Tuning a nanobody against a DUF1292 domain-containing protein

The target, a DUF1292 domain-containing protein from Eubacteriales: MEEGTVVYYLDEDAVHSGRVIDVTPENGGFTFSIDSYGACEGPYVIASGQIGKTVFFSEKEAEDRLGI

The starting nanobody (VHH): QVQLVETGGGLVQAGGSLRLSCAASGRTFSDYVMAWFRQAPGTEREFVALILNGGKAYYADSVKGRFVISRDNDKNMAYLQMNSLKSEDTAIYYCGAVEFSSLFLGANRRDYDYWGQGTQVTVSS

A model of the two together, with the target as the first chain:
């Protein structure tokens, strides 16, 4: 995964999109953030294990996960 | 299953320091993201800091430059070094944990599966 990659993610039963930023290696994978993620308090740190569960590389995959 | 116990809270004068400890029980501590949250009366539990299983740390803006989170995977411990304490830091401090593979945001209390009982920190002016 490279910074700037467009990803699609699930939040509140909807598909959202944004660009990957702050890719950081970690034990067991890596972490990243998404530049368009909503205004919540504090850091937005996503583990690579969420890829294929709540974060996807295509809108179609994300929509299929929700069953739409 | 993980059990967490916080220690090190107490009464301290403004400008002082405290170090909180979080002892974890259970296997595979090194697989967990550890965090500190705090709760003042009449408020919701608020993010303070988190530390990834590899040691990278993130902080709430209100504590950056004053607090340092750390971990010792050999001892199953996480720590919060609290410096330059202010009266607004008065709260019950909670240690939280979640498996790294399940981390989604890190700053939301709902991101964490396990919690300790809390330790009171009181900063007097």
């Amino acid at each position: 995964m490279e910074e700037g990659t467009v990803v699609y993610y699930l939040d509140e039963d909807a598909v959202h999109s944004g660009r990957v930023i702050d890719v950081t290696p970690e034990n067991g994978g890596f972490t990243f953030s998404i530049d368009s993620y909503g205004a919540c308090e504090g850091p937005y740190v996503i583990a690579s294990g969420q890829i294929g569960k709540t974060v996807f590389f295509s809108e179609k995959e994300a929509e299929d996960r929700l069953g739409i | 299953q993980v059990q967490l116990v916080e220690t090190g809270g107490g009464l301290v004068q403004a400008g002082g320091s405290l170090r909180l400890s979080c002892a974890a029980s259970g296997r595979t501590f090194s697989d967990y993201v550890m965090a500190w949250f705090r709760q003042a009366p009449g408020t919701e539990r608020e993010f303070v800091a988190l530390i990834l299983n590899g040691g990278k740390a993130y902080y709430a803006d209100s504590v950056k430059g004053r607090f340092v989170i750390s971990r010792d995977n050999d001892k199953n411990m996480a720590y919060l070094q609290m410096n330059s304490l202010k009266s607004e830091d008065t709260a019950i401090y909670y240690c939280g944990a979640v498996e790294f593979s399940s981390l989604f945001l890190g700053a939301n209390r709902r991101d964490y599966d396990y919690w300790g009982q809390g330790t009171q920190v009181t900063v007097s002016s």

The site centers on a target strand, V45 to A47, with the G42 to Y44 loop at one end and a helix carrying Q50 at the other. In the starting design, the nanobody's CDR3 lies along this strand, with L103 and L105 making backbone hydrogen bonds to the target's A47 and V45. CDR2 meets a neighboring patch around the target's T24, E26, N27 and T31, while framework residue F47 rests on P43. Residues are numbered sequentially along each chain, without an antibody numbering scheme.

All structures and binding outcomes here are computer predictions, not measurements. Each variant is compared with the parent sequence, meaning the best design up to that point. Substitutions are always in the nanobody.

With S102N in CDR3, predicted binding is unchanged. The serine hydrogen-bonds through its backbone to the target's Q50, whereas the asparagine only grazes that residue. Elsewhere, the nanobody's K56 and Y58 pick up polar contacts with the target's D22, and L105 loses its contact with the target's Y37. These shifts bring no net benefit, and the starting design remains the parent.

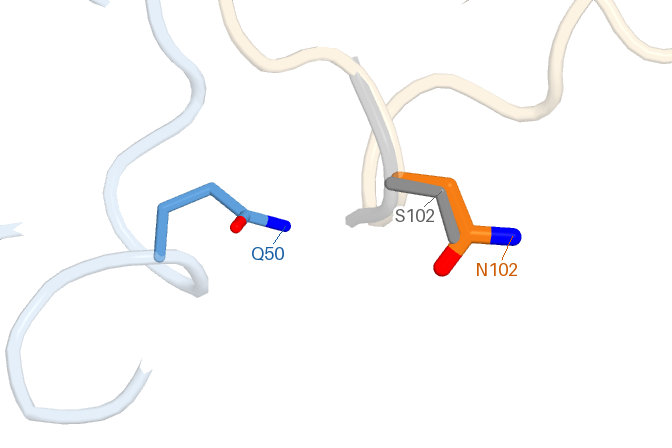
S102N beside the target's Q50, with the old side chain in gray, the new one in orange and target residues in blue. Only one of the repeated predictions is pictured each time, with dashes for its possible hydrogen bonds; the description keeps to bonds found in a majority of the models.

F100W, also in CDR3, leaves predicted binding where it was. The phenylalanine lies against the target's E26, T31 and A47, and the larger tryptophan keeps those partners while reaching G28 and G29. K56 again pairs with D22, but the nanobody's L52 comes off E26 and L105 comes off Y37. There appears to be room for a bigger ring without any reward for it, so F100 stays.

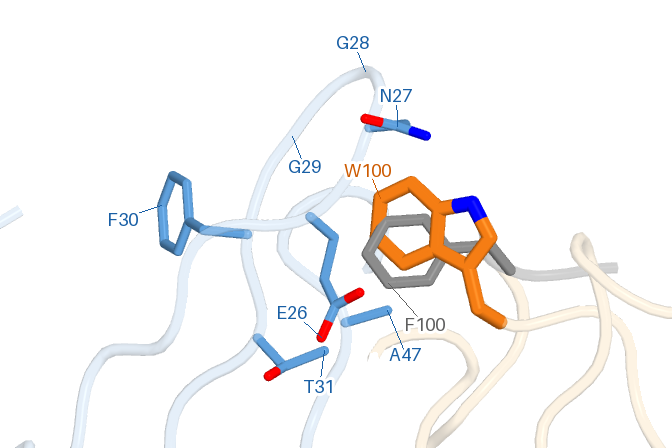
F100W with the target's E26 to T31 segment and A47.

Combining S101D and A107F in CDR3 makes no appreciable difference to predicted binding. In the parent, S101 brushes the target's A47, G49 and Q50, and A107 sits on G42 and P43. The variant cannot be placed reliably on the target, so there are no new contacts to interpret. Neither substitution is kept from this variant.

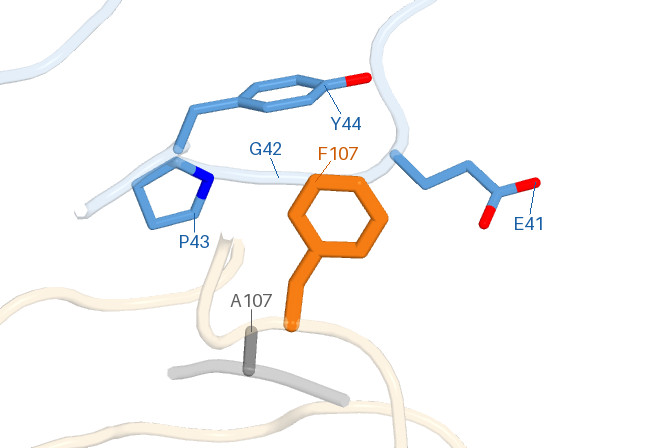
A107F near the target's E41, G42, P43 and Y44.

For G54S in CDR2, predicted binding is unchanged. Glycine hydrogen-bonds to the target's E26 through its backbone, and serine also hydrogen-bonds to E26. One small residue seems to do much the same job as the other, and the parent keeps its glycine.

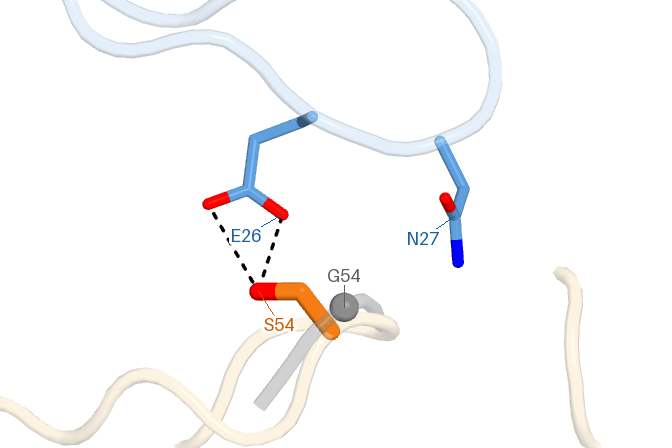
G54S next to the target's E26 and N27.

At the adjacent position, N53V has no real effect on predicted binding. The asparagine hydrogen-bonds to the backbone of the target's N27, which a valine side chain cannot do, and the valine makes only a glancing contact with E26. Once more K56 gains its salt bridge to D22 and L105 leaves Y37. The bond to N27 looks dispensable, but nothing is gained by removing it, so N53 stays.

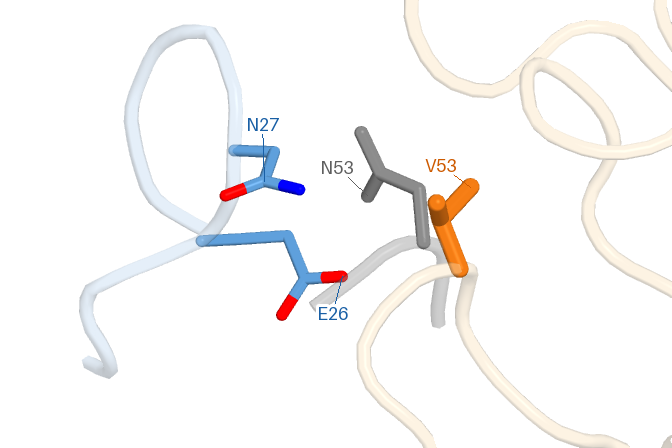
N53V next to the target's E26 and N27.

Pairing A107F with N108K in CDR3 improves predicted binding. Where alanine covers only the target's G42 and P43, phenylalanine extends to Y44. N108 has no consistent partner, but lysine forms salt bridges with the target's D11 and E12. In addition, K56 pairs with D22, and L105 gains contact with I46 while losing Y37.

The chemistry makes sense for both substitutions: a flat ring can lie over a glycine and proline loop, and a long, positive side chain suits adjacent carboxylates. Because they arrive together, the gain cannot be assigned to either one. Both go into the new parent sequence.

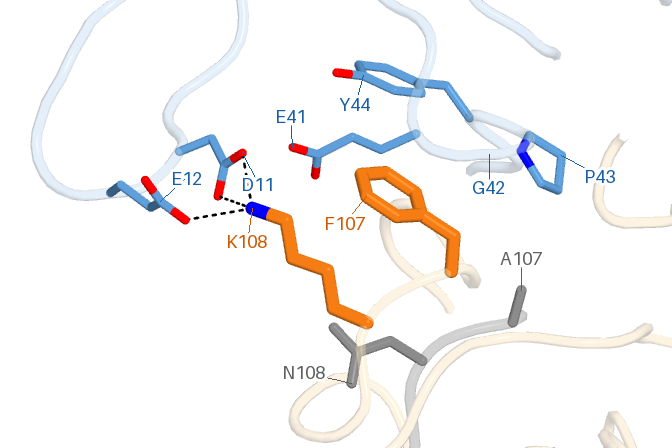
A107F and N108K with the target's D11, E12 and E41 to Y44 loop.

Predicted binding is greatly reduced by L52H together with K56R in CDR2. In the parent, L52 lies against the target's E26 and T31, while K56 forms a salt bridge with D22 and both touches and hydrogen-bonds to T24. No trustworthy pose emerges for the variant. A polar ring may fit the leucine's space poorly, or arginine may be too bulky despite keeping the charge, but these possibilities cannot be separated. The pair is discarded.

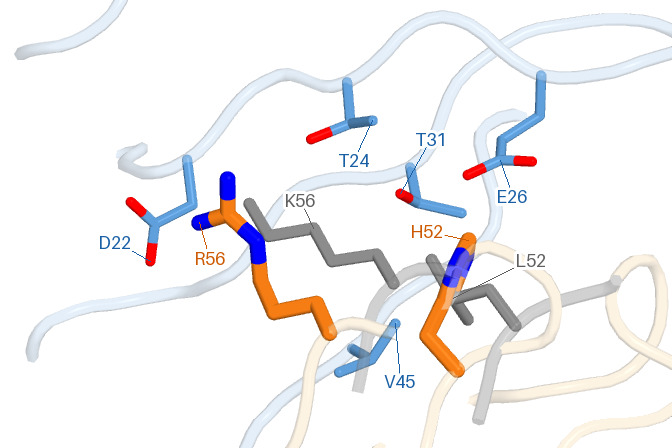
L52H and K56R with the target's D22, T24, E26, T31 and V45.

L103H, in the stretch of CDR3 that follows the target strand, reduces predicted binding. Leucine rests its side chain on the target's V45 while its backbone pairs with A47. The histidine variant has no dependable pose, so any explanation is tentative, but a more polar, rigid ring is plausibly a poor partner for a valine surface. L103 is retained.

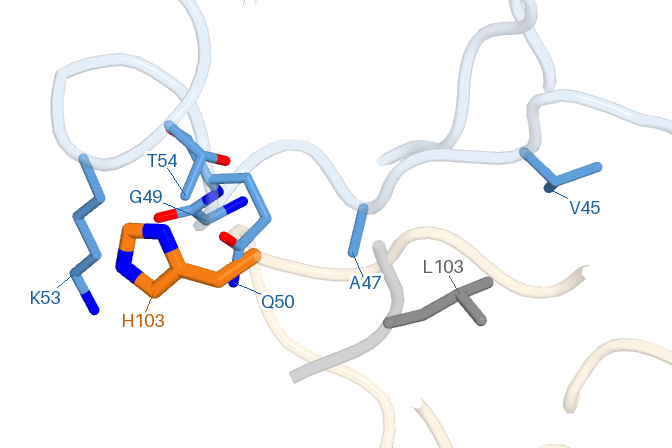
L103H, with the variant laid onto the parent's pose, near the target's V45, A47, G49, Q50, K53 and T54.

On the parent that now carries F107 and K108, S102N leaves predicted binding unchanged. In this background, serine and asparagine alike only skim the target's Q50. The substitution is not adopted here.

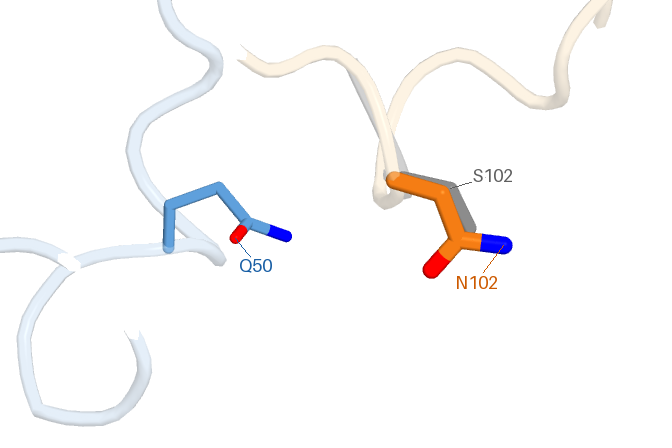
S102N beside the target's Q50.

With F107L, predicted binding is reduced. Leucine touches the same target residues as phenylalanine, namely G42, P43 and Y44, so the list of partners does not explain the drop. A reasonable inference is that a broad aromatic face fits this loop more closely than a smaller, branched side chain. The parent keeps F107.

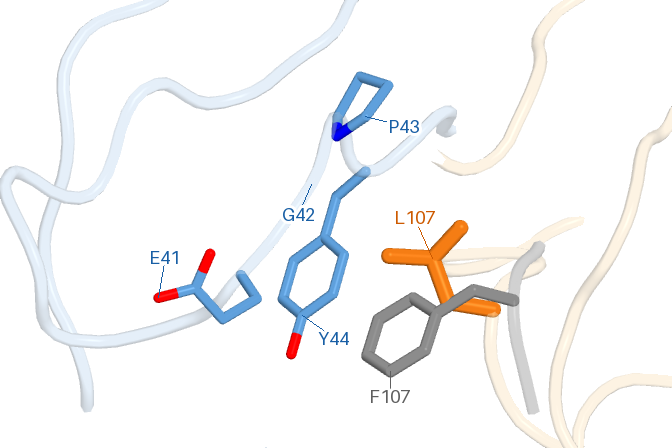
F107L against the target's E41, G42, P43 and Y44.

D111N, farther along CDR3, improves predicted binding. Neither the aspartate nor the asparagine makes a lasting contact with the target, yet the interface changes nearby. The nanobody's F104 reaches the target's Y9, and new backbone hydrogen bonds link G106 to V45 and F107 to P43, extending the pairing along the target chain.

The effect is presumably indirect. Removing a negative charge may let CDR3 settle into a better shape, or may ease repulsion from this acidic target. D111N joins the parent sequence.

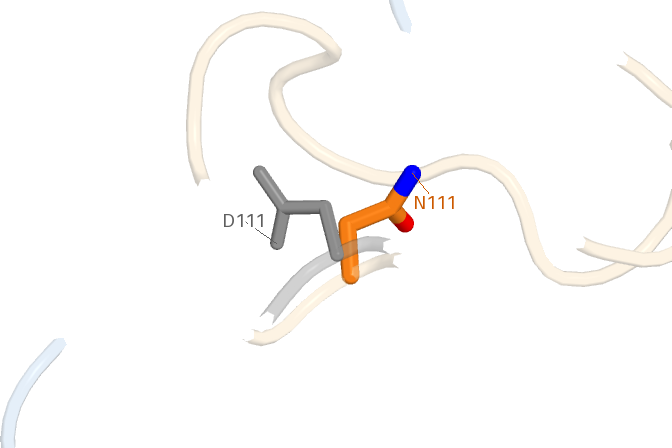
D111N, with no target residue close enough to be drawn.

F107I brings a large reduction in predicted binding. In the current parent, phenylalanine spans the target's E41 through Y44 and makes a backbone hydrogen bond to P43. Isoleucine touches only P43 and Y44, and that hydrogen bond is gone. Like leucine it lacks the flat ring, and its branching close to the backbone may also disturb the pairing. It is rejected.

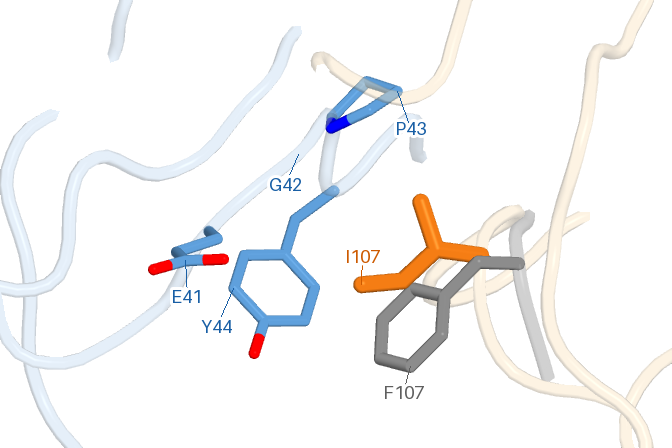
F107I against the target's E41, G42, P43 and Y44.

Shortening L103 with L103V reduces predicted binding. Valine keeps the backbone hydrogen bond to the target's A47 but no longer packs against V45. The nanobody's F100 also loses contact with A47, while K56 gains some packing on T24. Taken with the histidine result, this suggests that position 103 needs both a nonpolar side chain and enough reach to cover V45. Leucine stays.

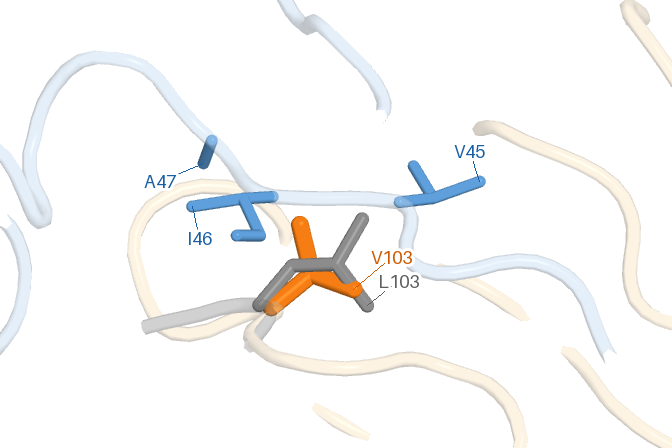
L103V along the target's V45, I46 and A47.

When K56N in CDR2 is combined with F107M in CDR3, predicted binding is sharply reduced. The short, neutral asparagine gives up lysine's salt bridge to the target's D22 and its hydrogen bond to T24, bonding to E26 instead. Methionine still covers E41, G42 and P43, but loses Y44 and the backbone bond to P43. Either set of losses could matter, and their shares are unknown. Neither substitution is carried forward.

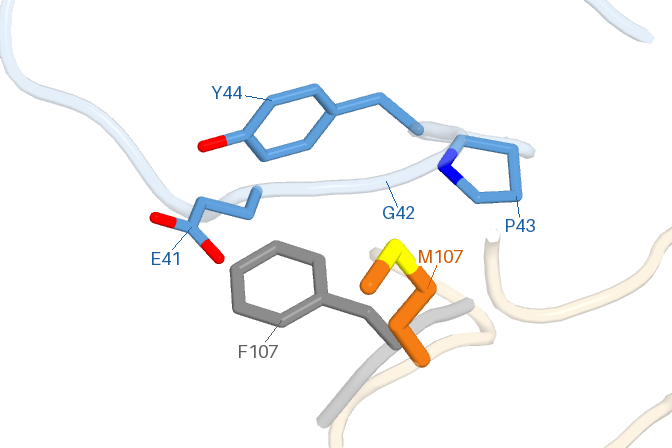
F107M against the target's E41, G42, P43 and Y44.

In the background that includes N111, S102N improves predicted binding. Both side chains still make only marginal contact with the target's Q50, so the contacts offer no explanation. The same substitution was neutral on the two earlier parents, which argues against a general preference for asparagine, although it might help this particular version of the loop. N102 becomes part of the parent sequence.

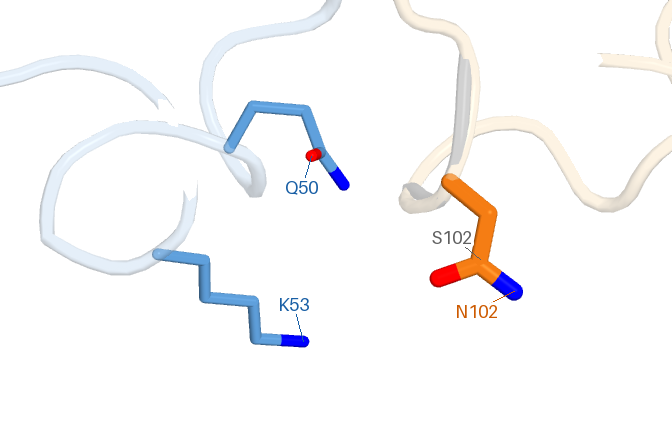
S102N near the target's Q50 and K53.

Predicted binding is unchanged by S101D on its own. Serine now hydrogen-bonds to the target's Q50 through its backbone, and aspartate does the same. A main-chain contact can survive a change of side chain, which probably accounts for the tolerance. S101 remains.

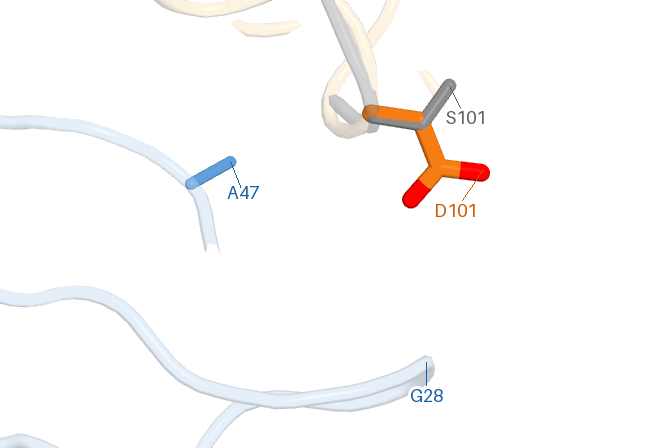
S101D near the target's G28 and A47.

With E99N, near the start of CDR3, predicted binding is improved. Neither residue holds a steady contact with the target, and the only contact change is that the nanobody's F104 leaves the target's V55, which does not explain a gain. As with D111N, an acidic side chain without a target partner becomes a neutral amide, so reduced repulsion or a better loop conformation is a plausible cause. E99N is added to the parent sequence.

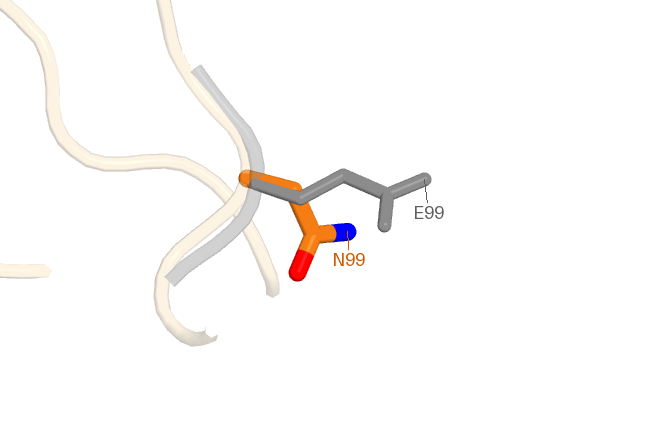
E99N, with no target residue near enough to be shown.

Applied to the parent carrying N99, S101D again leaves predicted binding unchanged. The backbone hydrogen bond to the target's Q50 persists with either residue. Since an added acid costs nothing evident here, any penalty for negative charge seems to depend on its position. The serine is kept.

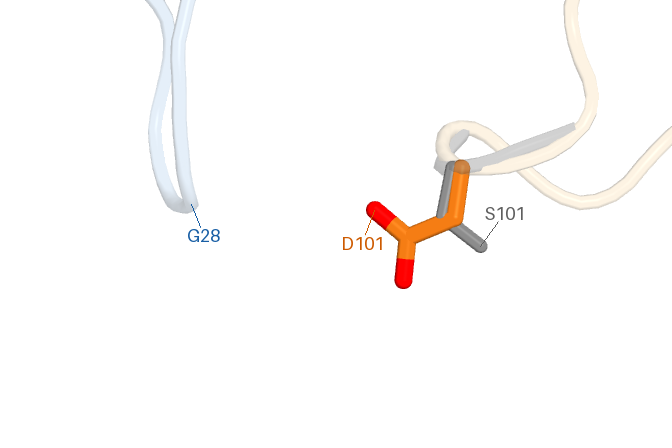
S101D near the target's G28.

The best design overall carries E99N, S102N, A107F, N108K and D111N, all in CDR3. Its predicted binding is greatly improved over the start, and its interface is modelled with confidence.

The final sequence: QVQLVETGGGLVQAGGSLRLSCAASGRTFSDYVMAWFRQAPGTEREFVALILNGGKAYYADSVKGRFVISRDNDKNMAYLQMNSLKSEDTAIYYCGAVNFSNLFLGFKRRNYDYWGQGTQVTVSS

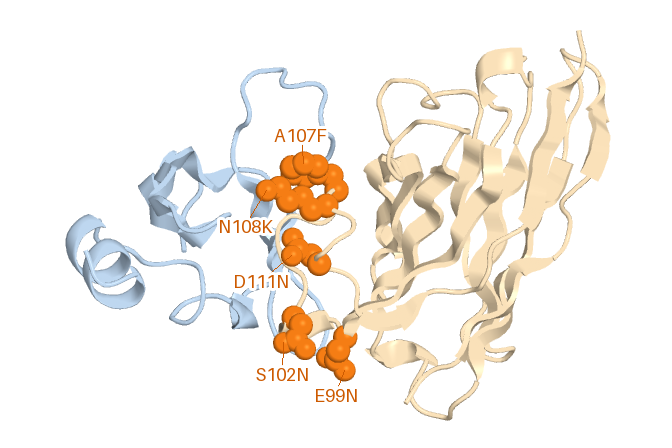
The whole final complex, with the target in pale blue, the nanobody in pale orange and the side chains that differ from the start as orange spheres.

What the predictions favor for this target is a CDR3 that pairs backbone to backbone with the target's P43, V45 and A47, using nanobody positions 103, 105, 106 and 107, and covers the surrounding surface with hydrophobic side chains. Position 107 does best with phenylalanine across the target's E41 to Y44 loop, and position 103 with leucine on V45. F104 and L105, never varied, cover the target's Y9 and I46 and also reach Q50 and Y44, respectively. F100 and L52 lie on the target's E26 and T31, and F47 and Y58 on P43.

Around that core, the favored design places positive side chains against the target's acids: K108 with D11 and E12, R110 with D11, and K56 with D22, although none of these was changed in isolation. Neutral asparagine is preferred to an acid at positions 99 and 111, while its advantage at 102 appears in only one background. Positions 53, 54, 100 and 101 tolerate the substitutions tried without benefiting from them. The predictions argue against branched aliphatic residues at 107, a shorter or more polar residue at 103, and the combinations L52H with K56R and K56N with F107M.